# A nanobody against a pentatricopeptide repeat

A tryptophan on one of the target's helices offers a binder a broad aromatic face, with a phenylalanine, a methionine and several aliphatic side chains nearby. The target is a pentatricopeptide repeat sequence from Pentapetalae, and the binder is a nanobody. All structures and outcomes here are computed predictions, with no binding measurements behind them.

Target sequence: MSERSVVSWNSMISCLVQSRRDSEALRLFGEMRVQGFEPSEATVVTVLPVCTRLGAVDIGQWIHSHTDSKGLLEEVVSVGNALVDFYCISGCLELGSSIFKQIPLQKDVVSWNVMISGLAFNGKGQHGVTCLRK

Starting nanobody: QVQLQESGGGLVQPGGSLRLSCAASGSLSNALAVGWYRQAPGKQREPVAISIDGLDPLYAEPVKGRFTISRDNAQNKVYLQMNSLKPEDTAVYYCWLIQRGTSEISWGQGTQVTVSS

Co-folded model of the target and the binder:
């Protein structure tokens, strides 16, 4: 029953993302959390790219904290890949690099490509920047 | 755009060693990151090693403990020391780098490594 309800939330959020309705997808994700449904790894990999595109740093950092508390980095490499991309695009290259190093599962080609793309993105004038919160 | 040229590939027996060299036409002291990828016949290009400025090098799992990436900024060269080579290491090896001040990745032309009896 409740697992099926999370699948329904993920399907609705995914539909909005596929329709390029990013702001509505983040609002729906917020409603999911308020109503007490726990985001799954599928939720995380769907919503993190939206946070990256919209610059929704607070939501992305909440997802990171949630990922840590639920051990999702240890179970799904795509969660780590999405976090690396999120932090690199948000201007936090050091956090992105740290997550890349800390992925406990065997890194795949996507892991490496996301890290390299993040480095290239940050090469154009981000010297010594550690995190957007500062 | 920095030009990269790999050298040092060749034929080696299993258990042997090779040292690949990658000469850069620009200054490596301004490089944010350097690394190596490889491509075996009929396969997609895959990671080998990365050296991000300020961090310890990282290695793909199949080469951990056997390969070492390094660089010599004075000579503008990146190296890949490959020890305990296996037939599975047979591939074309490509170096790459990212310089500060650009969002572009520079790639080399590749050097063939063949590990065979």
């Amino acid at each position: 029953m409740s697992e099926r309800s999370v699948v329904s939330w993920n399907s609705m959020i995914s539909c909005l993302v596929q329709s390029r309705r990013d702001s509505e997808a983040l609002r729906l994700f917020g409603e999911m959390r308020v109503q007490g449904f726990e985001p799954s790894e599928a939720t995380v990999v769907t919503v993190l790219p939206v946070c990256t595109r919209l610059g929704a740093v607070d939501i992305g950092q909440w997802i990171h904290s949630h990922t840590d508390s639920k051990g999702l980095l240890e179970e799904v490499v795509s969660v780590g890949n999405a976090l690396v991309d999120f932090y690199c695009i948000s201007g936090c290259l050091e956090l992105g690099s740290s997550i890349f190093k800390q992925i406990p599962l065997q890194k795949d080609v996507v892991s490496w490509n996301v890290m390299i793309s993040g480095l290239a993105f940050n090469g154009k004038g981000q010297h010594g920047v550690t995190c957007l919160r500062k | 755009q920095v030009q990269l040229q790999e050298s040092g590939g060749g034929l080696v027996q299993p258990g042997g060693s090779l040292r690949l060299s990658c000469a850069a036409s620009g200054s490596l002291s301004n490089a944010l990151a350097v690394g190596w990828y490889r491509q075996a016949p009929g396969k997609q290009r895959e990671p080998v090693a990365i050296s991000i400025d300020g961090l310890d090098p990282l290695y793909a799992e199949p080469v951990k403990g056997r390969f070492t990436i390094s660089r010599d900024n004075a000579q503008n060269k990146v190296y890949l020391q490959m020890n305990s080579l296996k037939p599975e290491d047979t591939a074309v090896y490509y170096c790459w780098l990212i310089q500060r001040g650009t969002s572009e990745i520079s790639w080399g032309q590749g050097t063939q490594v063949t590990v065979s009896s």

Numbering runs sequentially along each chain and follows no antibody scheme. The tryptophan is target W112, and the nanobody meets it with framework P47 and with I50 of CDR2. Framework Y37 hydrogen bonds to target N113, while W96, I98 and I105 of CDR3 cover target I116, L119 and A120 between them.

Each round mutates the nanobody and compares the result with the parent, the best design so far.

## Round 1: V34->M, L58->I, R100->Y

L58 in CDR2 rests against target F100 and K101. V34 in CDR1 has no lasting target contact, and R100 in CDR3 grazes G123 and H127. Predicted binding is essentially unchanged, and the parent stays.

I58 keeps the leucine's partners and adds K107 and W112, while M34 stays clear and Y100 only brushes G123. Binder A33 and L55 settle against L119 and S97, but Y37 loses its hydrogen bond to N113, so gains and losses may cancel.

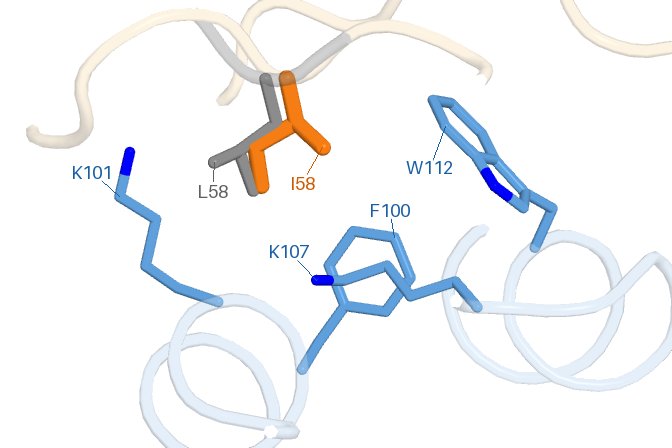
L58->I beside target F100, K101, K107 and W112, with the old side chain gray, the new one orange and target residues blue. Each close-up shows one of several predicted models, with close polar atoms joined by dashes; the text counts only contacts that most of the models share.

## Round 2: V34->S, D56->P, R100->Y

Neither V34 nor CDR2 residue D56 holds a steady contact, and R100 skims target G123 and H127. The calculation has no real preference, so the parent is kept.

S34 makes no contact, P56 and Y100 just reach K101 and G123, and binder A33 moves onto L119. The mutated positions appear too peripheral for these changes of charge and shape to matter much.

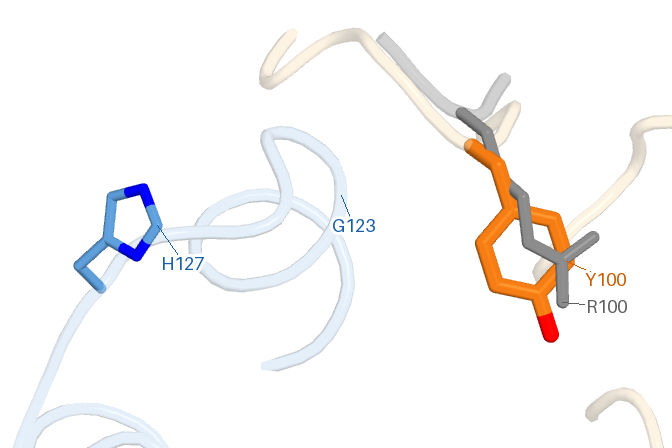
R100->Y with target G123 and H127.

## Round 3: L32->H, G101->Q, S103->Y

L32 in CDR1 lies against target L93 and L119. In CDR3, G101 forms a backbone hydrogen bond with the backbone of G123, and S103 grazes A120. Predicted binding is far weaker, and the variant is dropped.

The model finds no reliable placement for the nanobody. A polar histidine may suit two leucines poorly, and the larger CDR3 residues may crowd the loop, but these effects cannot be separated.

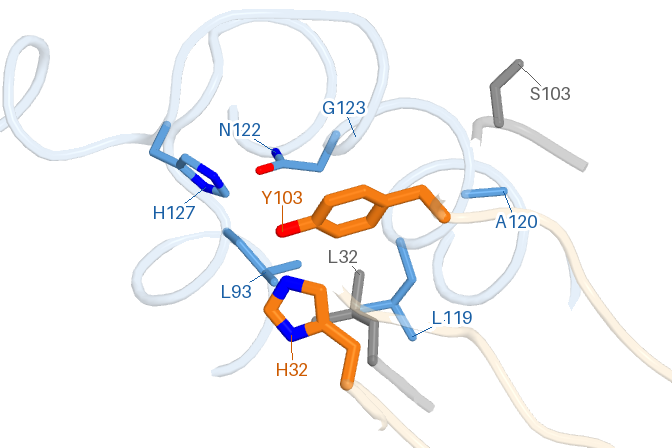
L32->H and S103->Y near target L93, L119, A120 and G123.

## Round 4: I98->V, Q99->E

I98 in CDR3 sits on target L119 and A120, and its neighbor Q99 brushes G123. The modelled interface holds level, and neither mutation is retained.

V98 reaches the same partners with one carbon fewer, and E99 remains marginal. A smaller branched side chain seems sufficient for this nonpolar patch.

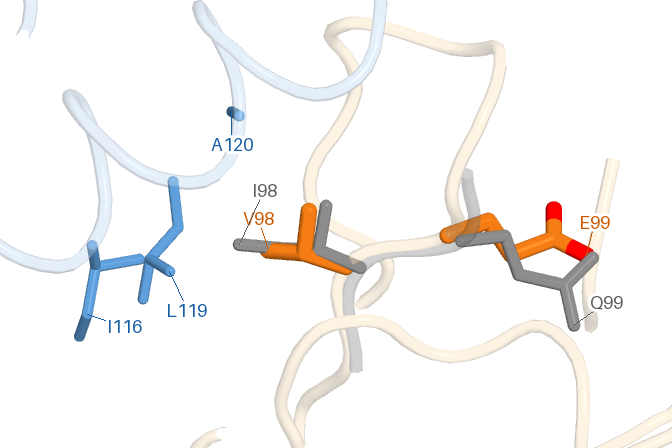
I98->V and Q99->E beside target I116, L119 and A120.

## Round 5: A33->V, I52->V

A33 in CDR1 lightly touches target L119, while I52 in CDR2 spans M115 and L119. The pair is strongly disfavored by the calculation and is discarded.

V33 now presses on L119, and V52 no longer reaches M115. Binder L32 loses both target leucines, and the Y37 hydrogen bond disappears. New contacts from I50 to L119 and L55 to E94, and a salt bridge from D56 to K101, do not compensate. Added bulk at 33 may displace L32, although the shorter residue at 52 could matter as much.

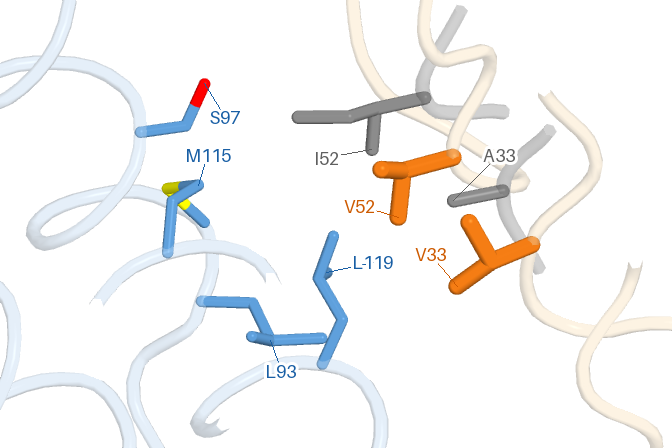
I52->V and A33->V among target L93, S97, M115 and L119.

## Round 6: I50->V, L58->A, T102->L

I50 leans on target W112, and L58 on F100 and K101. T102 in CDR3 skirts A120, G123 and K124. The variant is predicted to bind much more weakly, leaving the parent in place.

No dependable pose emerges. Shortening both CDR2 side chains probably removes too much cover from the target's aromatic rings, though L102 may contribute.

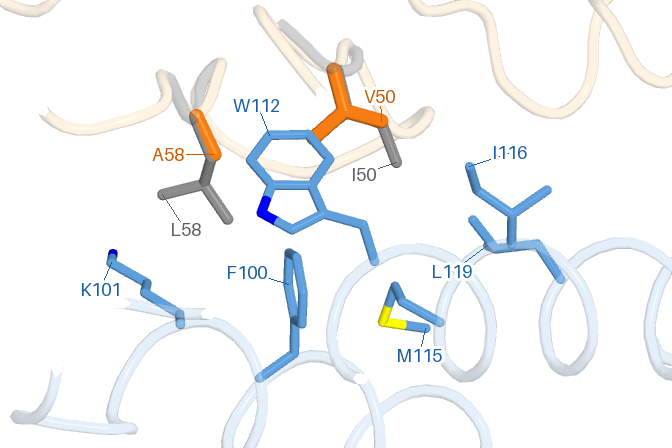
I50->V and L58->A near target F100, K101 and W112, with the variant laid onto the parent's pose.

## Round 7: I50->Y, L55->Y, I98->W

I50 contacts target W112, L55 in CDR2 grazes S97, and I98 covers L119 and A120. Predicted binding stays about the same, and the parent remains.

The nanobody, however, adopts a different pose. Y50 lies against V109, W112 and I116 and hydrogen bonds to the N113 backbone. W98 meets W112, M115 and L119, while Y55 has no steady partner. The nonpolar surface seems able to accept large rings in another arrangement, without a net gain.

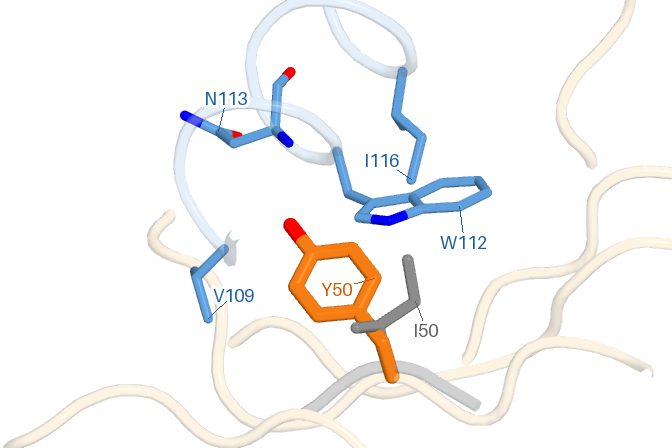
I50->Y with target V109, W112, N113 and I116, the old binder laid onto the new pose.

## Round 8: A33->G, I98->V

A33 sits at the fringe of target L119, and I98 rests on L119 and A120. The modelled interface improves, and this variant becomes the parent.

G33 and V98 keep much the same contacts, and the gains appear in CDR2, where I50 reaches F100 and both I52 and L55 meet S97. Less bulk near L119 may let the nanobody settle closer. I98->V brought no gain in round 4, which points toward the glycine, but Q99->E accompanied it there, so the credit is uncertain.

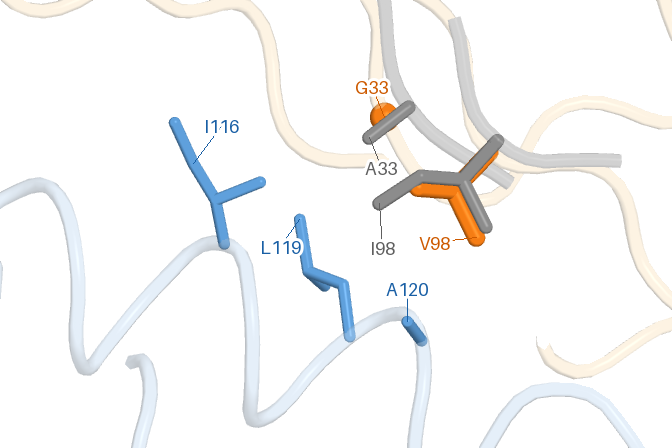
I98->V and A33->G beside target I116, L119 and A120.

## Round 9: P57->A, R100->P

P57 in CDR2 has no stable target contact, and R100 only brushes G123. Predicted binding is weaker, so both mutations are set aside.

A57 and P100 stay equally peripheral, yet binder L32 loses L119. Tyrosine was tolerated at 100, so the arginine itself seems dispensable. Removing one proline and adding another may instead alter the shapes of the loops.

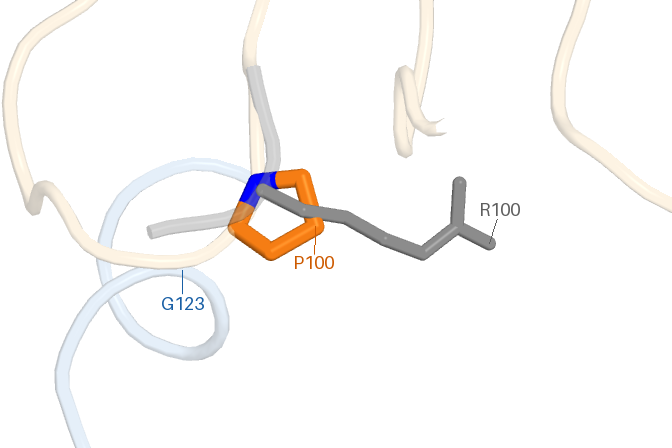
R100->P next to target G123.

## Round 10: V34->A, D53->E, E104->D

V34 in CDR1, D53 in CDR2 and E104 in CDR3 all lack steady target contacts. The variant is predicted to bind more tightly and takes over as parent.

The replacements make no steady contacts either, and net charge is unchanged. The contacts do not explain this gain.

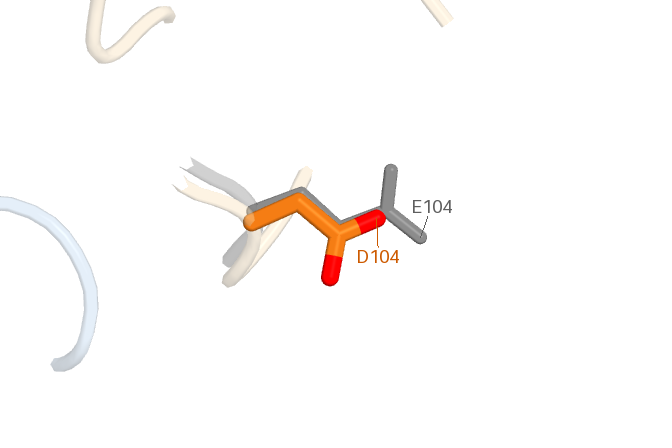
E104->D, with no target residue close enough to be drawn.

## Round 11: G33->Q, I50->L

G33 lies just within reach of target L119, and I50 now bridges F100 and W112. The calculation heavily disfavors the variant, which is not kept.

Its position on the target is unresolved. Glutamine may be too large beside L119, as valine may have been. Leucine preserves the hydrophobicity at 50 but branches differently, which could spoil the fit against the rings.

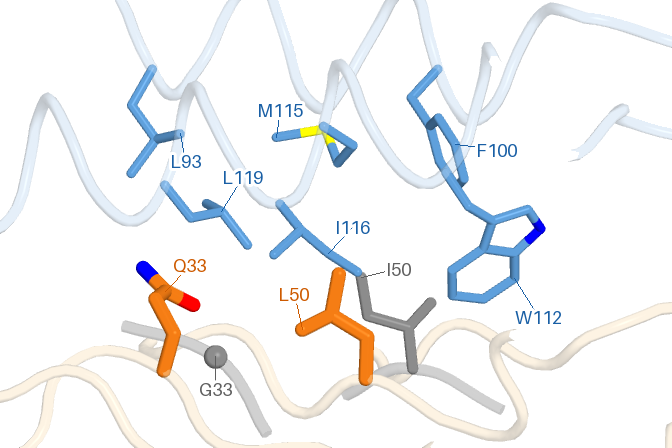
I50->L and G33->Q near target F100, W112 and L119.

## Round 12: L32->N, G33->A, T102->Q

L32 covers target L93 and L119, G33 grazes L119, and T102 skims A120, G123 and K124. Predicted binding is much weaker, and the parent stands.

No trustworthy pose is found. The starting design docked with alanine at 33, so suspicion falls more on the polar N32 facing two leucines, although Q102 cannot be excluded.

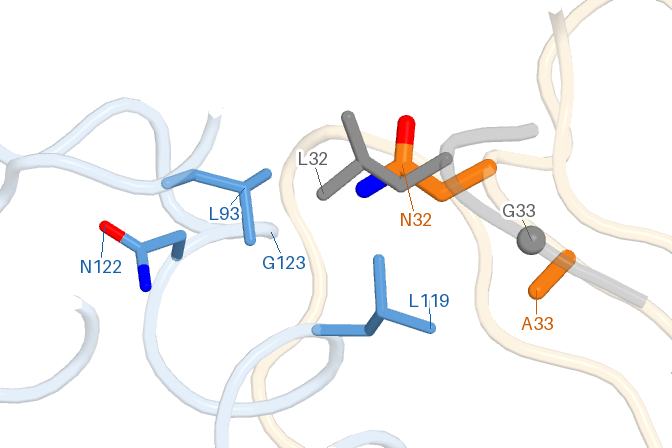
L32->N and G33->A near target L93, L119, N122 and G123.

## Round 13: L32->I, L58->Y, G101->H

L32 contacts target L93 and L119, L58 contacts F100 and K101, and G101 makes the backbone hydrogen bond to G123. The modelled interface deteriorates sharply, and the mutations are dropped.

The model cannot place this variant with confidence. I32 is still nonpolar, so any fault there would probably be one of shape. The rings at 58 and 101 could also be too bulky.

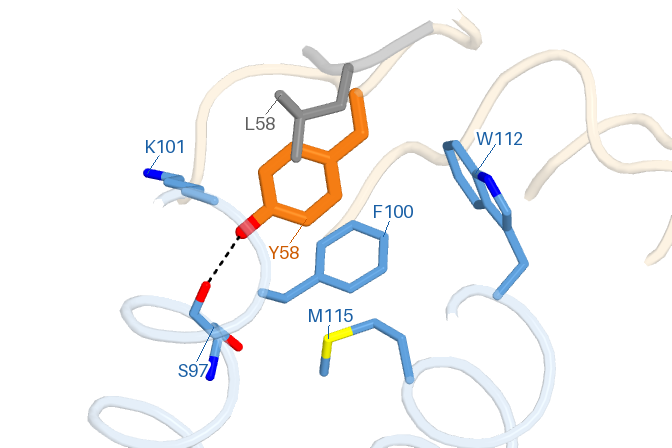
L58->Y among target S97, F100, K101, W112 and M115.

## Round 14: I50->S, G101->A

I50 spans target F100 and W112, and G101 bonds to the G123 backbone. This variant is predicted to bind far more weakly and is discarded.

A101 preserves the hydrogen bond. S50 keeps W112 but loses F100, and binder I52 comes away from S97, F100 and M115, even as L58 gains W112. The losses cluster in CDR2, suggesting that serine is too small and polar to support it.

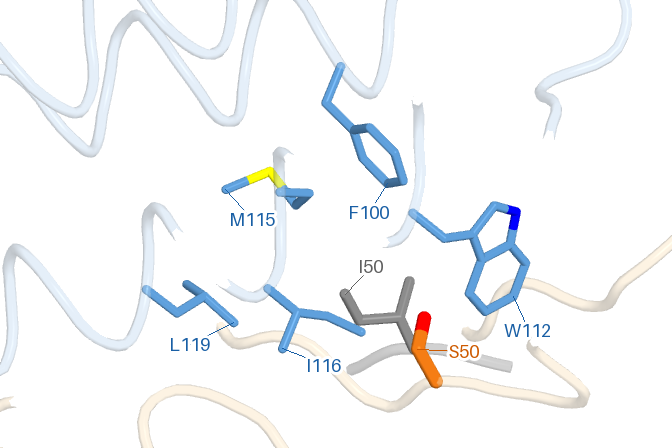
I50->S with target F100, W112, M115, I116 and L119.

## Round 15: L58->Y, W96->V, S103->Y

L58 rests on target F100 and K101, W96 covers I116 and L119, and S103 brushes A120 and K124. The calculation strongly disfavors the combination, so the parent continues.

Again there is no credible pose. Valine plausibly leaves a gap where the binder's tryptophan lay, but each tyrosine has also appeared in an earlier variant that lost its pose.

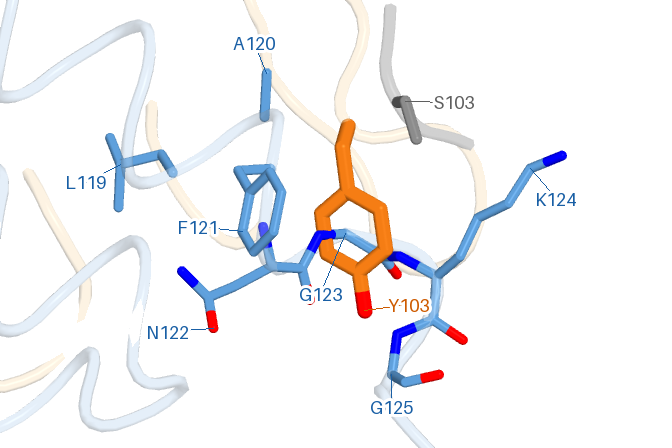
S103->Y near target A120, G123 and K124, with the variant laid onto the parent's pose.

## Round 16: G101->E, T102->W

G101 hydrogen bonds to target G123, and T102 grazes A120, G123 and K124. Predicted binding is weaker, and the parent is retained.

E101 only brushes G123, without the hydrogen bond, and W102 gains no firm contact despite its size. The lost bond is a likely cost, perhaps because the larger residues reshape the loop.

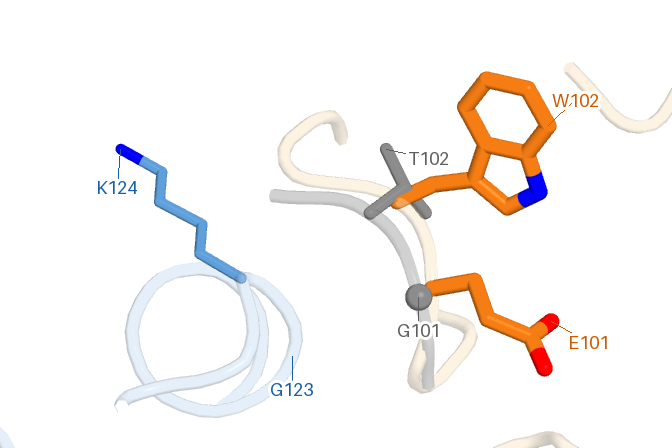
T102->W and G101->E beside target G123 and K124.

## The resulting design

The best design is that of round 10, carrying A33->G, V34->A, D53->E, I98->V and E104->D. It is predicted to bind far more tightly than the starting nanobody, with a confidently modelled interface.

Final nanobody: QVQLQESGGGLVQPGGSLRLSCAASGSLSNALGAGWYRQAPGKQREPVAISIEGLDPLYAEPVKGRFTISRDNAQNKVYLQMNSLKPEDTAVYYCWLVQRGTSDISWGQGTQVTVSS

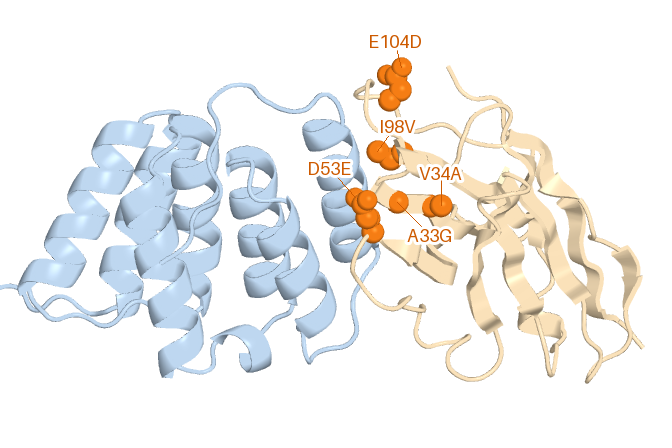
The whole final complex, with the target pale blue, the binder pale orange and side chains that differ from the start as orange spheres.

## What this target wants

The predictions favor broad nonpolar cover of the target's helices. Medium aliphatic side chains suit CDR2: I50 against target F100 and W112, I52 across S97, F100, M115 and L119, and L55 and L58 toward K101, with isoleucine also tolerated at 58. Binder L32 covers L93 and L119, while W96, V98 and I105 share I116, L119 and A120. Framework P47 and E61 meet W112 and Q106.

Two hydrogen bonds complete the favored arrangement, from binder Y37 to target N113 and from the G101 backbone to G123. Small residues are preferred at binder positions 33 and 101.

The calculations argue against replacing L32, shrinking 50, 52, 58 or 96, adding bulk at 33 or 101 to 103, and disturbing the loops with proline changes. Because every round combines mutations, these cautions are firmer for the combinations tested than for any single residue.